The binder covered a positively charged patch of acylphosphatase, where a loop with exposed backbone and a phenylalanine lay amid arginine and lysine side chains.

Target sequence: MLDWSFWLLSVMSMLRACEFEVFGRVQGVFFRKYASNYAKELGVVGWVKNTDRGTVCGAVEGKEEAVDLFKKWLSTTGSPKSRIDRCLFKSEKPIANTSFTDFSIRR

Starting minibinder, 89 residues: LKELVKEIAEAGYEAAFEKIGKPYRAMRRMNRIVNRLFDALDKALGLSEKQREMLDDIQEMMQGTFNELADEYNEALGGKETESDEDDQ

Structure prediction before any mutation:
Amino acid sequence: MLDWSFWLLSVMSMLRACEFEVFGRVQGVFFRKYASNYAKELGVVGWVKNTDRGTVCGAVEGKEEAVDLFKKWLSTTGSPKSRIDRCLFKSEKPIANTSFTDFSIRR
Amino acid sequence: LKELVKEIAEAGYEAAFEKIGKPYRAMRRMNRIVNRLFDALDKALGLSEKQREMLDDIQEMMQGTFNELADEYNEALGGKETESDEDDQ
Repeated sequence: MLDWSFWLLSVMSMLRACEFEVFGRVQGVFFRKYASNYAKELGVVGWVKNTDRGTVCGAVEGKEEAVDLFKKWLSTTGSPKSRIDRCLFKSEKPIANTSFTDFSIRR
Repeated sequence: LKELVKEIAEAGYEAAFEKIGKPYRAMRRMNRIVNRLFDALDKALGLSEKQREMLDDIQEMMQGTFNELADEYNEALGGKETESDEDDQ
């Protein structure tokens, strides 16, 4: 009985990966620091950096529910002083194992 | 009458753009140089994770200051966006 319950819970808690790019007033507003802190709260891993185009990009991996929350934060909330004009998600896929061990700010 | 008003507006706009446009471009160039300096320091110094976090915070504060100055300069240019990107639409 418990084996089927664990199996169902495991299937429902699939790991996901995606890449993102956030457009707007997102540099110089601590966007990466707030993103890193929220990622750690959610238990997702990956990285975030500023681009030469004035955007913020990165990758996120984790449980589907946590990745969905992170994506919502990127597209609707951001850091307190940010203005999010658009958010692009790509390479969205299920994964068996994460490719990262933490969530890091890159340069 | 209508033509005269147009000519005066165009002359005034062009003069204002020349007077403050060069400082704006110099400020943006300086911001890029500063950001490259922070990237070079990170690579050269072998910082601990805590030290890198402090460097990132300082760089972010400087970028925020440049953003505020850029907004003031764009306002002085009559609210027009002067960047070369595709933001004009």

The binder's third helix lay along target loop Q27–F30. Its E60 hydrogen-bonded to the backbone of target G28, V29 and F30 and formed a salt bridge with target R32. Around it, binder D39, D42 and D56 paired with target R107, binder D57 with target K33, and binder D71 with target R25.

Every structure and outcome here reflects a prediction model's reading of the interface rather than an experiment. Each step was made from, and compared with, the parent sequence, meaning the best design up to that point.

## Step 1: D56R and E60W

Together, D56R and E60W made the modelled interaction much weaker. The variant could not be placed reliably on the target. Binder D56 had paired with target R107 and E60 had held the target loop, so charge reversal and added bulk were both plausible causes.

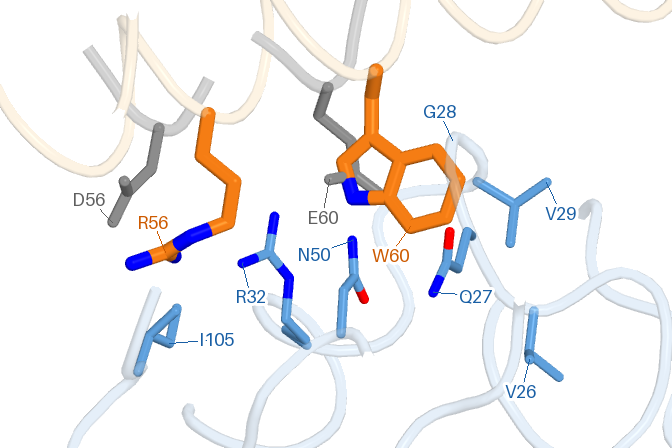
E60W and D56R are overlaid on the earlier pose near target G28, V29 and R32, with old side chains gray, new ones orange and target residues blue. The close-ups each come from a single predicted structure, whose polar contacts are dashed; the description keeps to bonds found in a majority of the models.

## Step 2: E60Y

E60Y alone greatly weakened the modelled interaction, and no dependable binding arrangement emerged. A bulky, neutral tyrosine probably could not replace a carboxylate that both accepted backbone hydrogen bonds and balanced target R32.

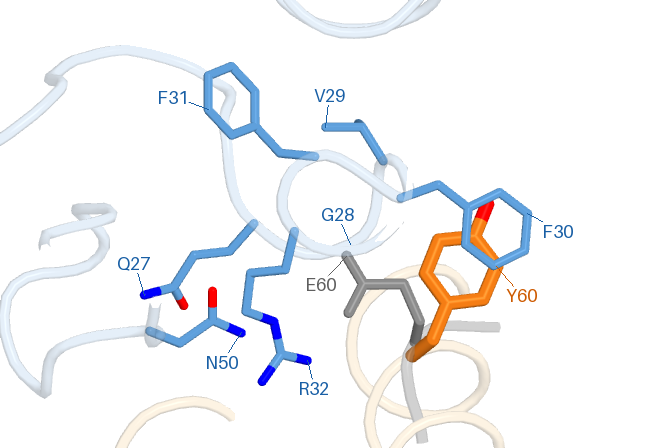
E60Y is shown beside target Q27–R32 and N50.

## Step 3: E60R

With E60R, the modelled interaction became far weaker, leaving the binder's position uncertain. Arginine would have brought a positive hydrogen-bond donor up to the target's backbone amides and R32, a likely mismatch on both counts.

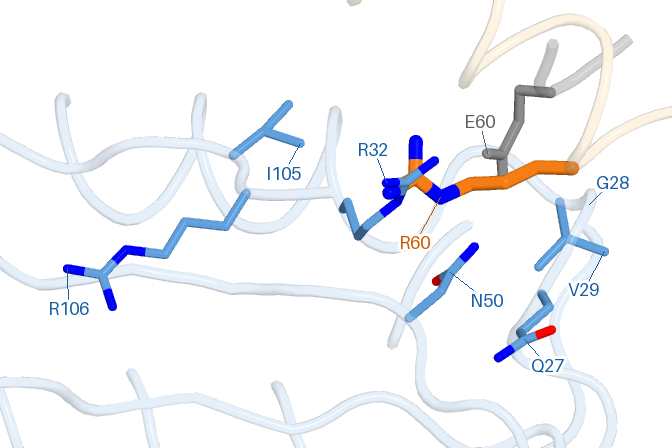
E60R is overlaid on the earlier pose near target G28, V29 and R32.

## Step 4: A44K and E60D

A44K and E60D made the modelled interaction much stronger, and both entered the parent sequence. Binder position 44 had no consistent target contact before or after. D60 kept the salt bridge to target R32 and the backbone bonds to G28 and F30, though not V29. Binder Q59 switched its hydrogen bond from target R107 to R32, binder Q63 gained one to target N50, and binder D39 lost its salt bridge. The shorter acid may have seated the helix better, although the two substitutions were never tested apart.

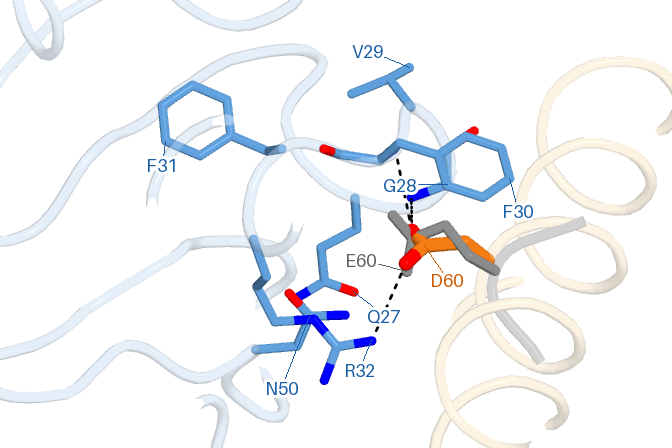
E60D is shown against target G28, V29, F30 and R32.

## Step 5: R32P

Substituting the binder's own R32 with proline, R32P, left the modelled interaction much weaker. Both residues rested against target D52, so the contacts offered little explanation. Proline lacks the amide hydrogen that a helix uses and probably distorted the second helix.

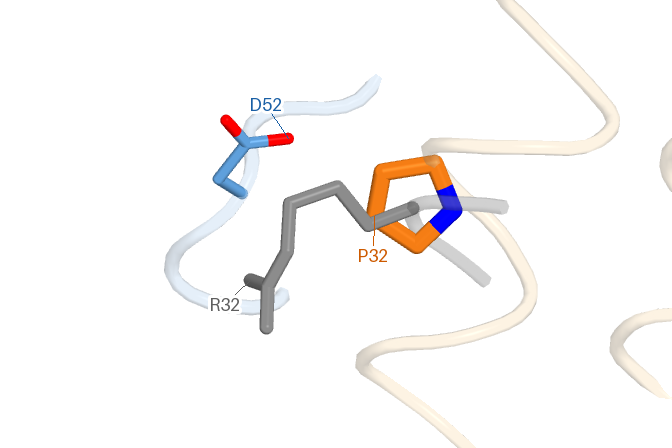
Binder R32P is shown next to target D52.

## Step 6: Q59F and D60A

The modelled interaction weakened sharply with Q59F and D60A. Both positions lost their bonds to target R32, and A60 merely touched target F30 without bonding to the loop. The binder shifted, gaining contacts with target Q27, T51 and D52 while its D42 let go of target R107. Those gains apparently could not replace the polar anchor.

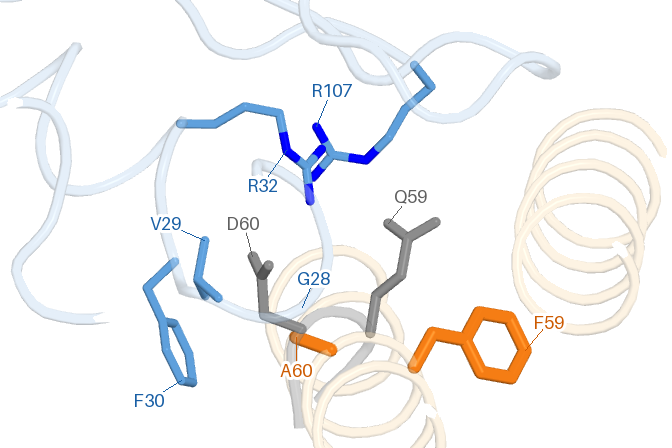
D60A and Q59F appear with target G28–F30, R32 and R107.

## Step 7: D39S and D60L

Combining D39S with D60L gave a far weaker modelled interaction and no trustworthy placement. Binder D39 had lain against target R107, while D60 had gripped the target loop. Leucine approximates aspartate's shape without its charge or side-chain hydrogen bonding, making it the likelier, though unproven, cause.

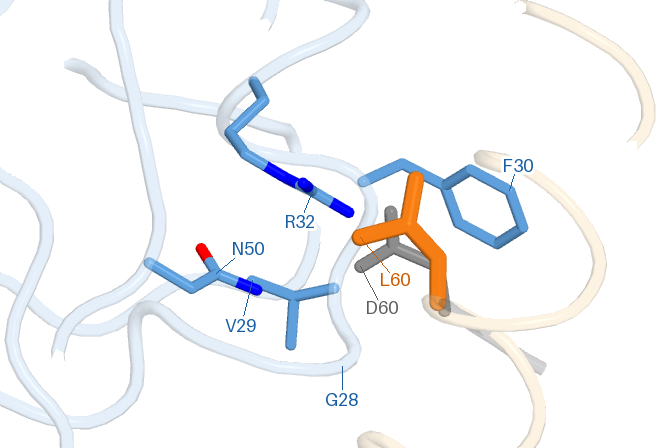
D60L is superimposed on the earlier pose beside target G28–F30 and R32.

## Step 8: F38I and D71E

F38I and D71E weakened the modelled interaction severely, and the prediction settled on no clear arrangement. Binder F38 had only grazed target R107, whereas D71 had paired with target R25. Branched isoleucine may have disturbed the helix, or the longer acid may have fitted poorly; the step could not distinguish these.

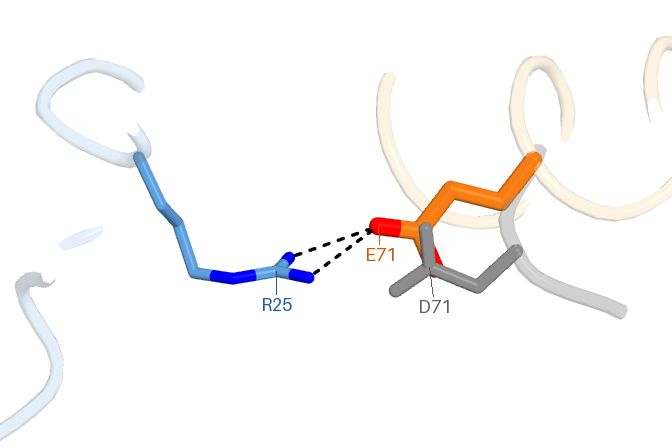
D71E is shown with target R25.

## Step 9: N35Q

N35Q strengthened the modelled interaction and was carried forward. Asparagine had rested on target R107, whereas glutamine lightly brushed target N50 and D52. Binder Q59 returned from target R32 to R107, and D60 gained a backbone bond to target V29. The benefit was therefore probably indirect, arising from a better fit nearby.

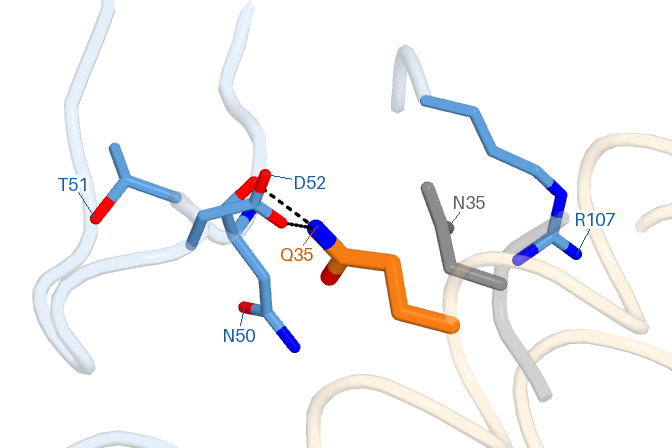
N35Q appears among target N50, T51, D52 and R107.

## Step 10: Q35N and D85E

After Q35N and D85E, the modelled interaction was much weaker. Binder N35 moved back onto target R107, and the bonds from Q59 to target R107 and D60 to target V29 disappeared, although salt bridges formed elsewhere. This mirrored step 9, but D85E may have contributed even without a lasting target contact.

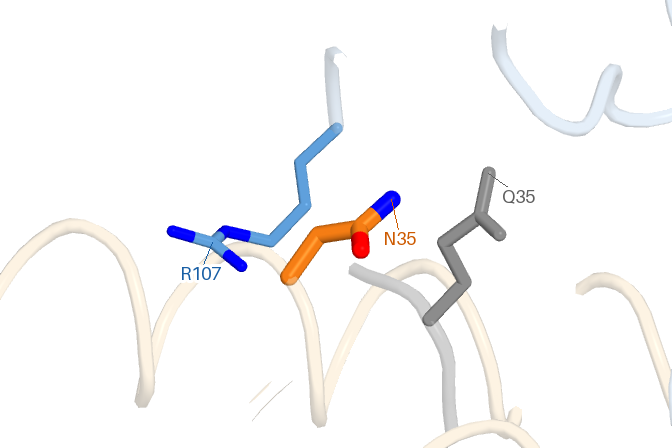
Q35N is shown near target R107, with the old binder overlaid on the new pose.

## Step 11: D42P and E83K

D42P with E83K produced a much weaker modelled interaction. Binder D42 had formed a salt bridge with target R107, and E83, in a binder loop, with target R25 and R83. Neither replacement maintained contact. Lost charge pairing and a proline within a helix could each have mattered.

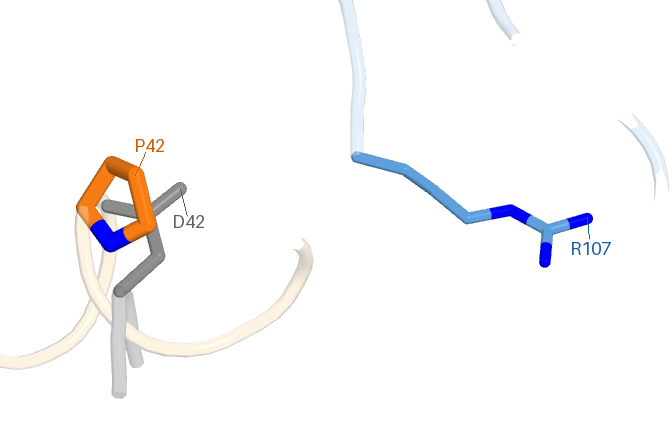
D42P is shown with target R107.

## Step 12: N67Q

The modelled interaction got weaker with N67Q. Glutamine still lay against target R25 but lost asparagine's hydrogen bond to the backbone of target Q27. The extra methylene presumably carried the amide out of alignment.

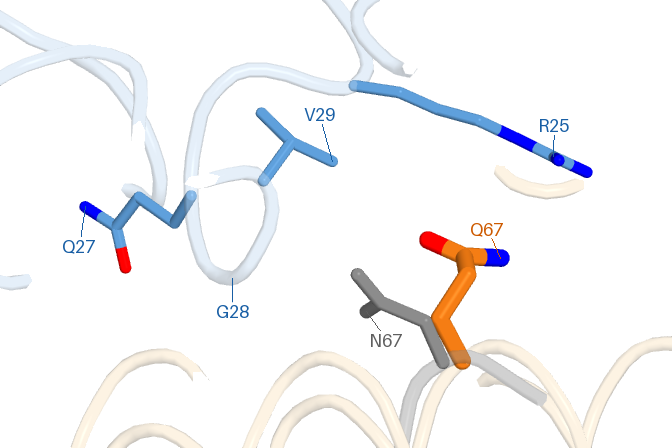
N67Q appears beside target R25 and Q27–V29.

## Step 13: D42E and E83D

D42E and E83D left the modelled interaction essentially unchanged, and the parent sequence was retained. Binder E42 still paired with target R107, and binder D83 with target R25 and R83. Charge seemed to matter more than length opposite these flexible arginines.

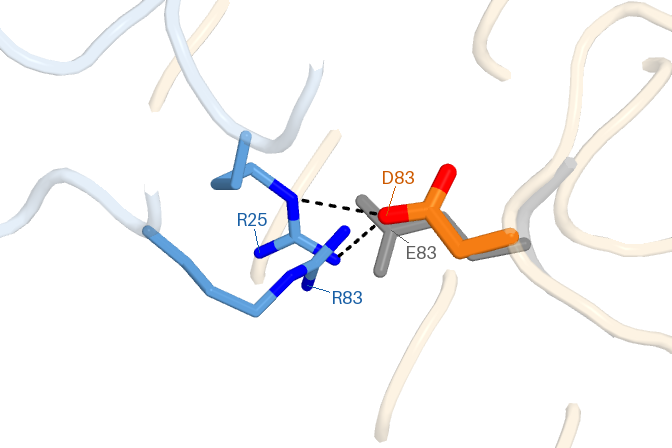
Binder E83D is shown with target R25 and R83.

## Step 14: D60N

D60N made the modelled interaction weaker. Asparagine kept its contact and backbone bond with target F30 but lost the bonds to target G28 and V29 and the salt bridge to target R32. Because the side chains are nearly identical in size, this pointed to the charged carboxylate itself as the important feature.

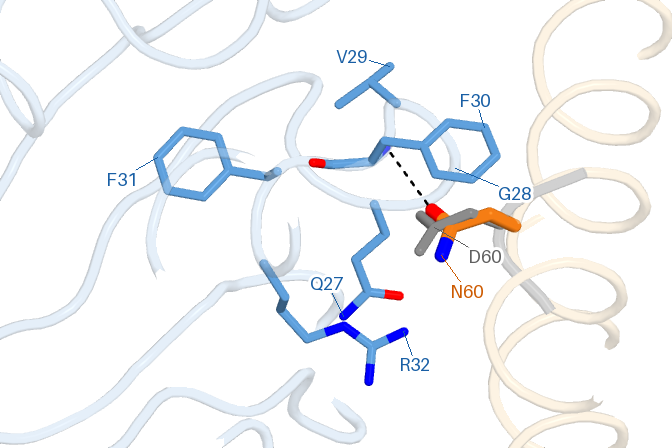
D60N is shown against target Q27–R32.

## Step 15: Q35H and G64N

With Q35H and G64N, the modelled interaction became far weaker. Binder H35 moved onto target R107, and N64 lay against target F30, where glycine had only skimmed target G28. Binder D57 lost contact with target F30 and D60 lost its bonds to target G28 and V29, although binder E68 gained a salt bridge to target K81. Added bulk at position 64 may have crowded the loop, but histidine's share was unresolved.

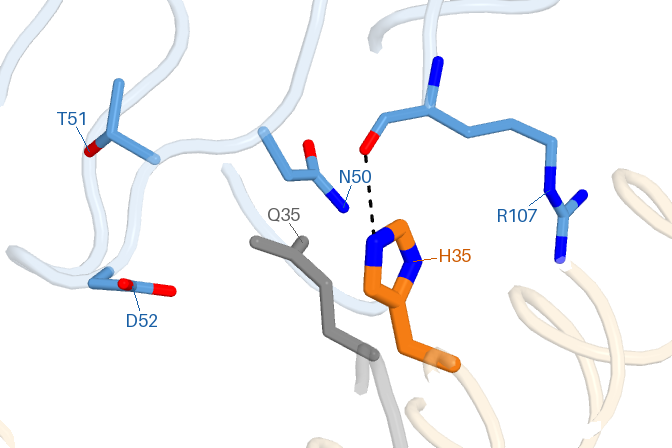
Q35H appears with target N50–D52 and R107.

## Step 16: L55Y

The modelled interaction held about level with L55Y, which was not adopted. Tyrosine gave up leucine's contact with target R107, binder Q59 lost its bond to that arginine, and binder R52 brought a like charge near it. The contacts did not explain why this cost so little.

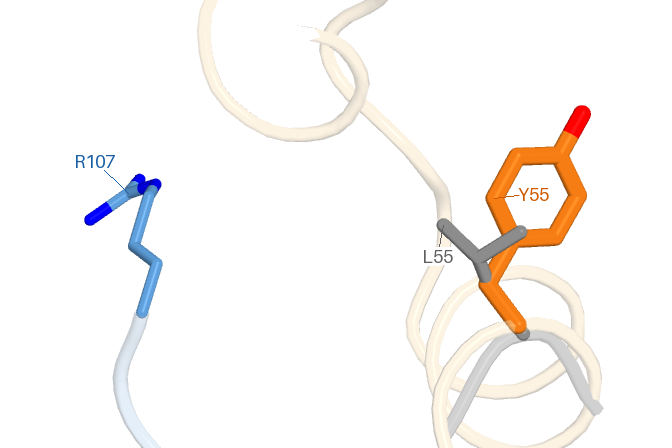
L55Y is shown with target R107.

## Step 17: D56E

D56E made no appreciable difference to the modelled interaction, so the parent sequence stood. Glutamate preserved the salt bridges to target R32 and R107 and also touched target I105, while binder D39 regained its pairing with target R107. Either acid appeared to suit this position.

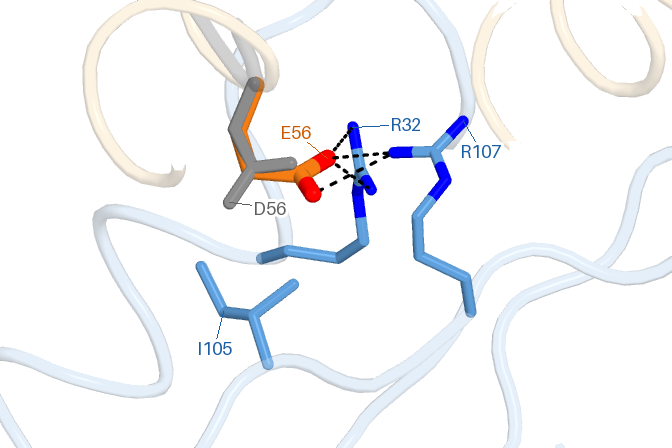
D56E appears among target R32, I105 and R107.

## The resulting design and its lessons

The best design came from step 9 and carried N35Q, A44K and E60D. Its modelled interaction was much stronger than that of the start, and its interface was predicted with confidence.

Final sequence: LKELVKEIAEAGYEAAFEKIGKPYRAMRRMNRIVQRLFDALDKKLGLSEKQREMLDDIQDMMQGTFNELADEYNEALGGKETESDEDDQ

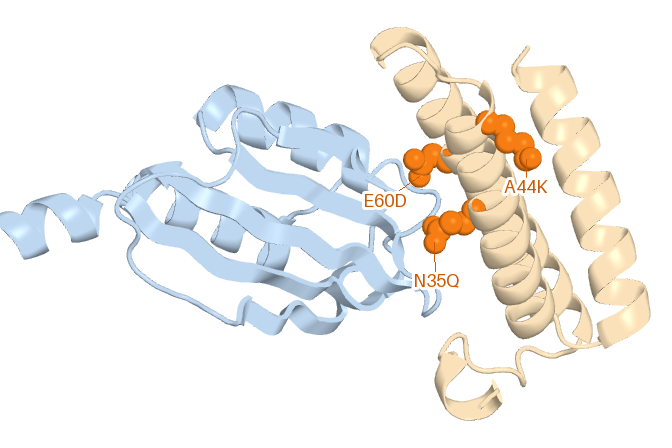
The final complex shows the target in pale blue, the binder in pale orange and the side chains changed from the start as orange spheres.

Above all, the predictions favored a carboxylate at binder position 60, aspartate in the best design, to engage the backbone of target G28–F30 and the charge of target R32. They favored further acids around it: binder 42 facing target R107, 56 facing R32 and R107, 57 facing K33, 71 facing R25, and 83 facing R25 and R83. Either acid length was tolerated at binder 42, 56 and 83. Amide length mattered more, with asparagine preferred at binder 67 and glutamine at 35.

The predictions disfavored every neutral or positive residue tried at binder 60, as well as proline in the second helix. Charge reversal at binder 56 or 83, bulk at 64, and F38I or D71E also warranted caution, although each was seen only alongside another substitution.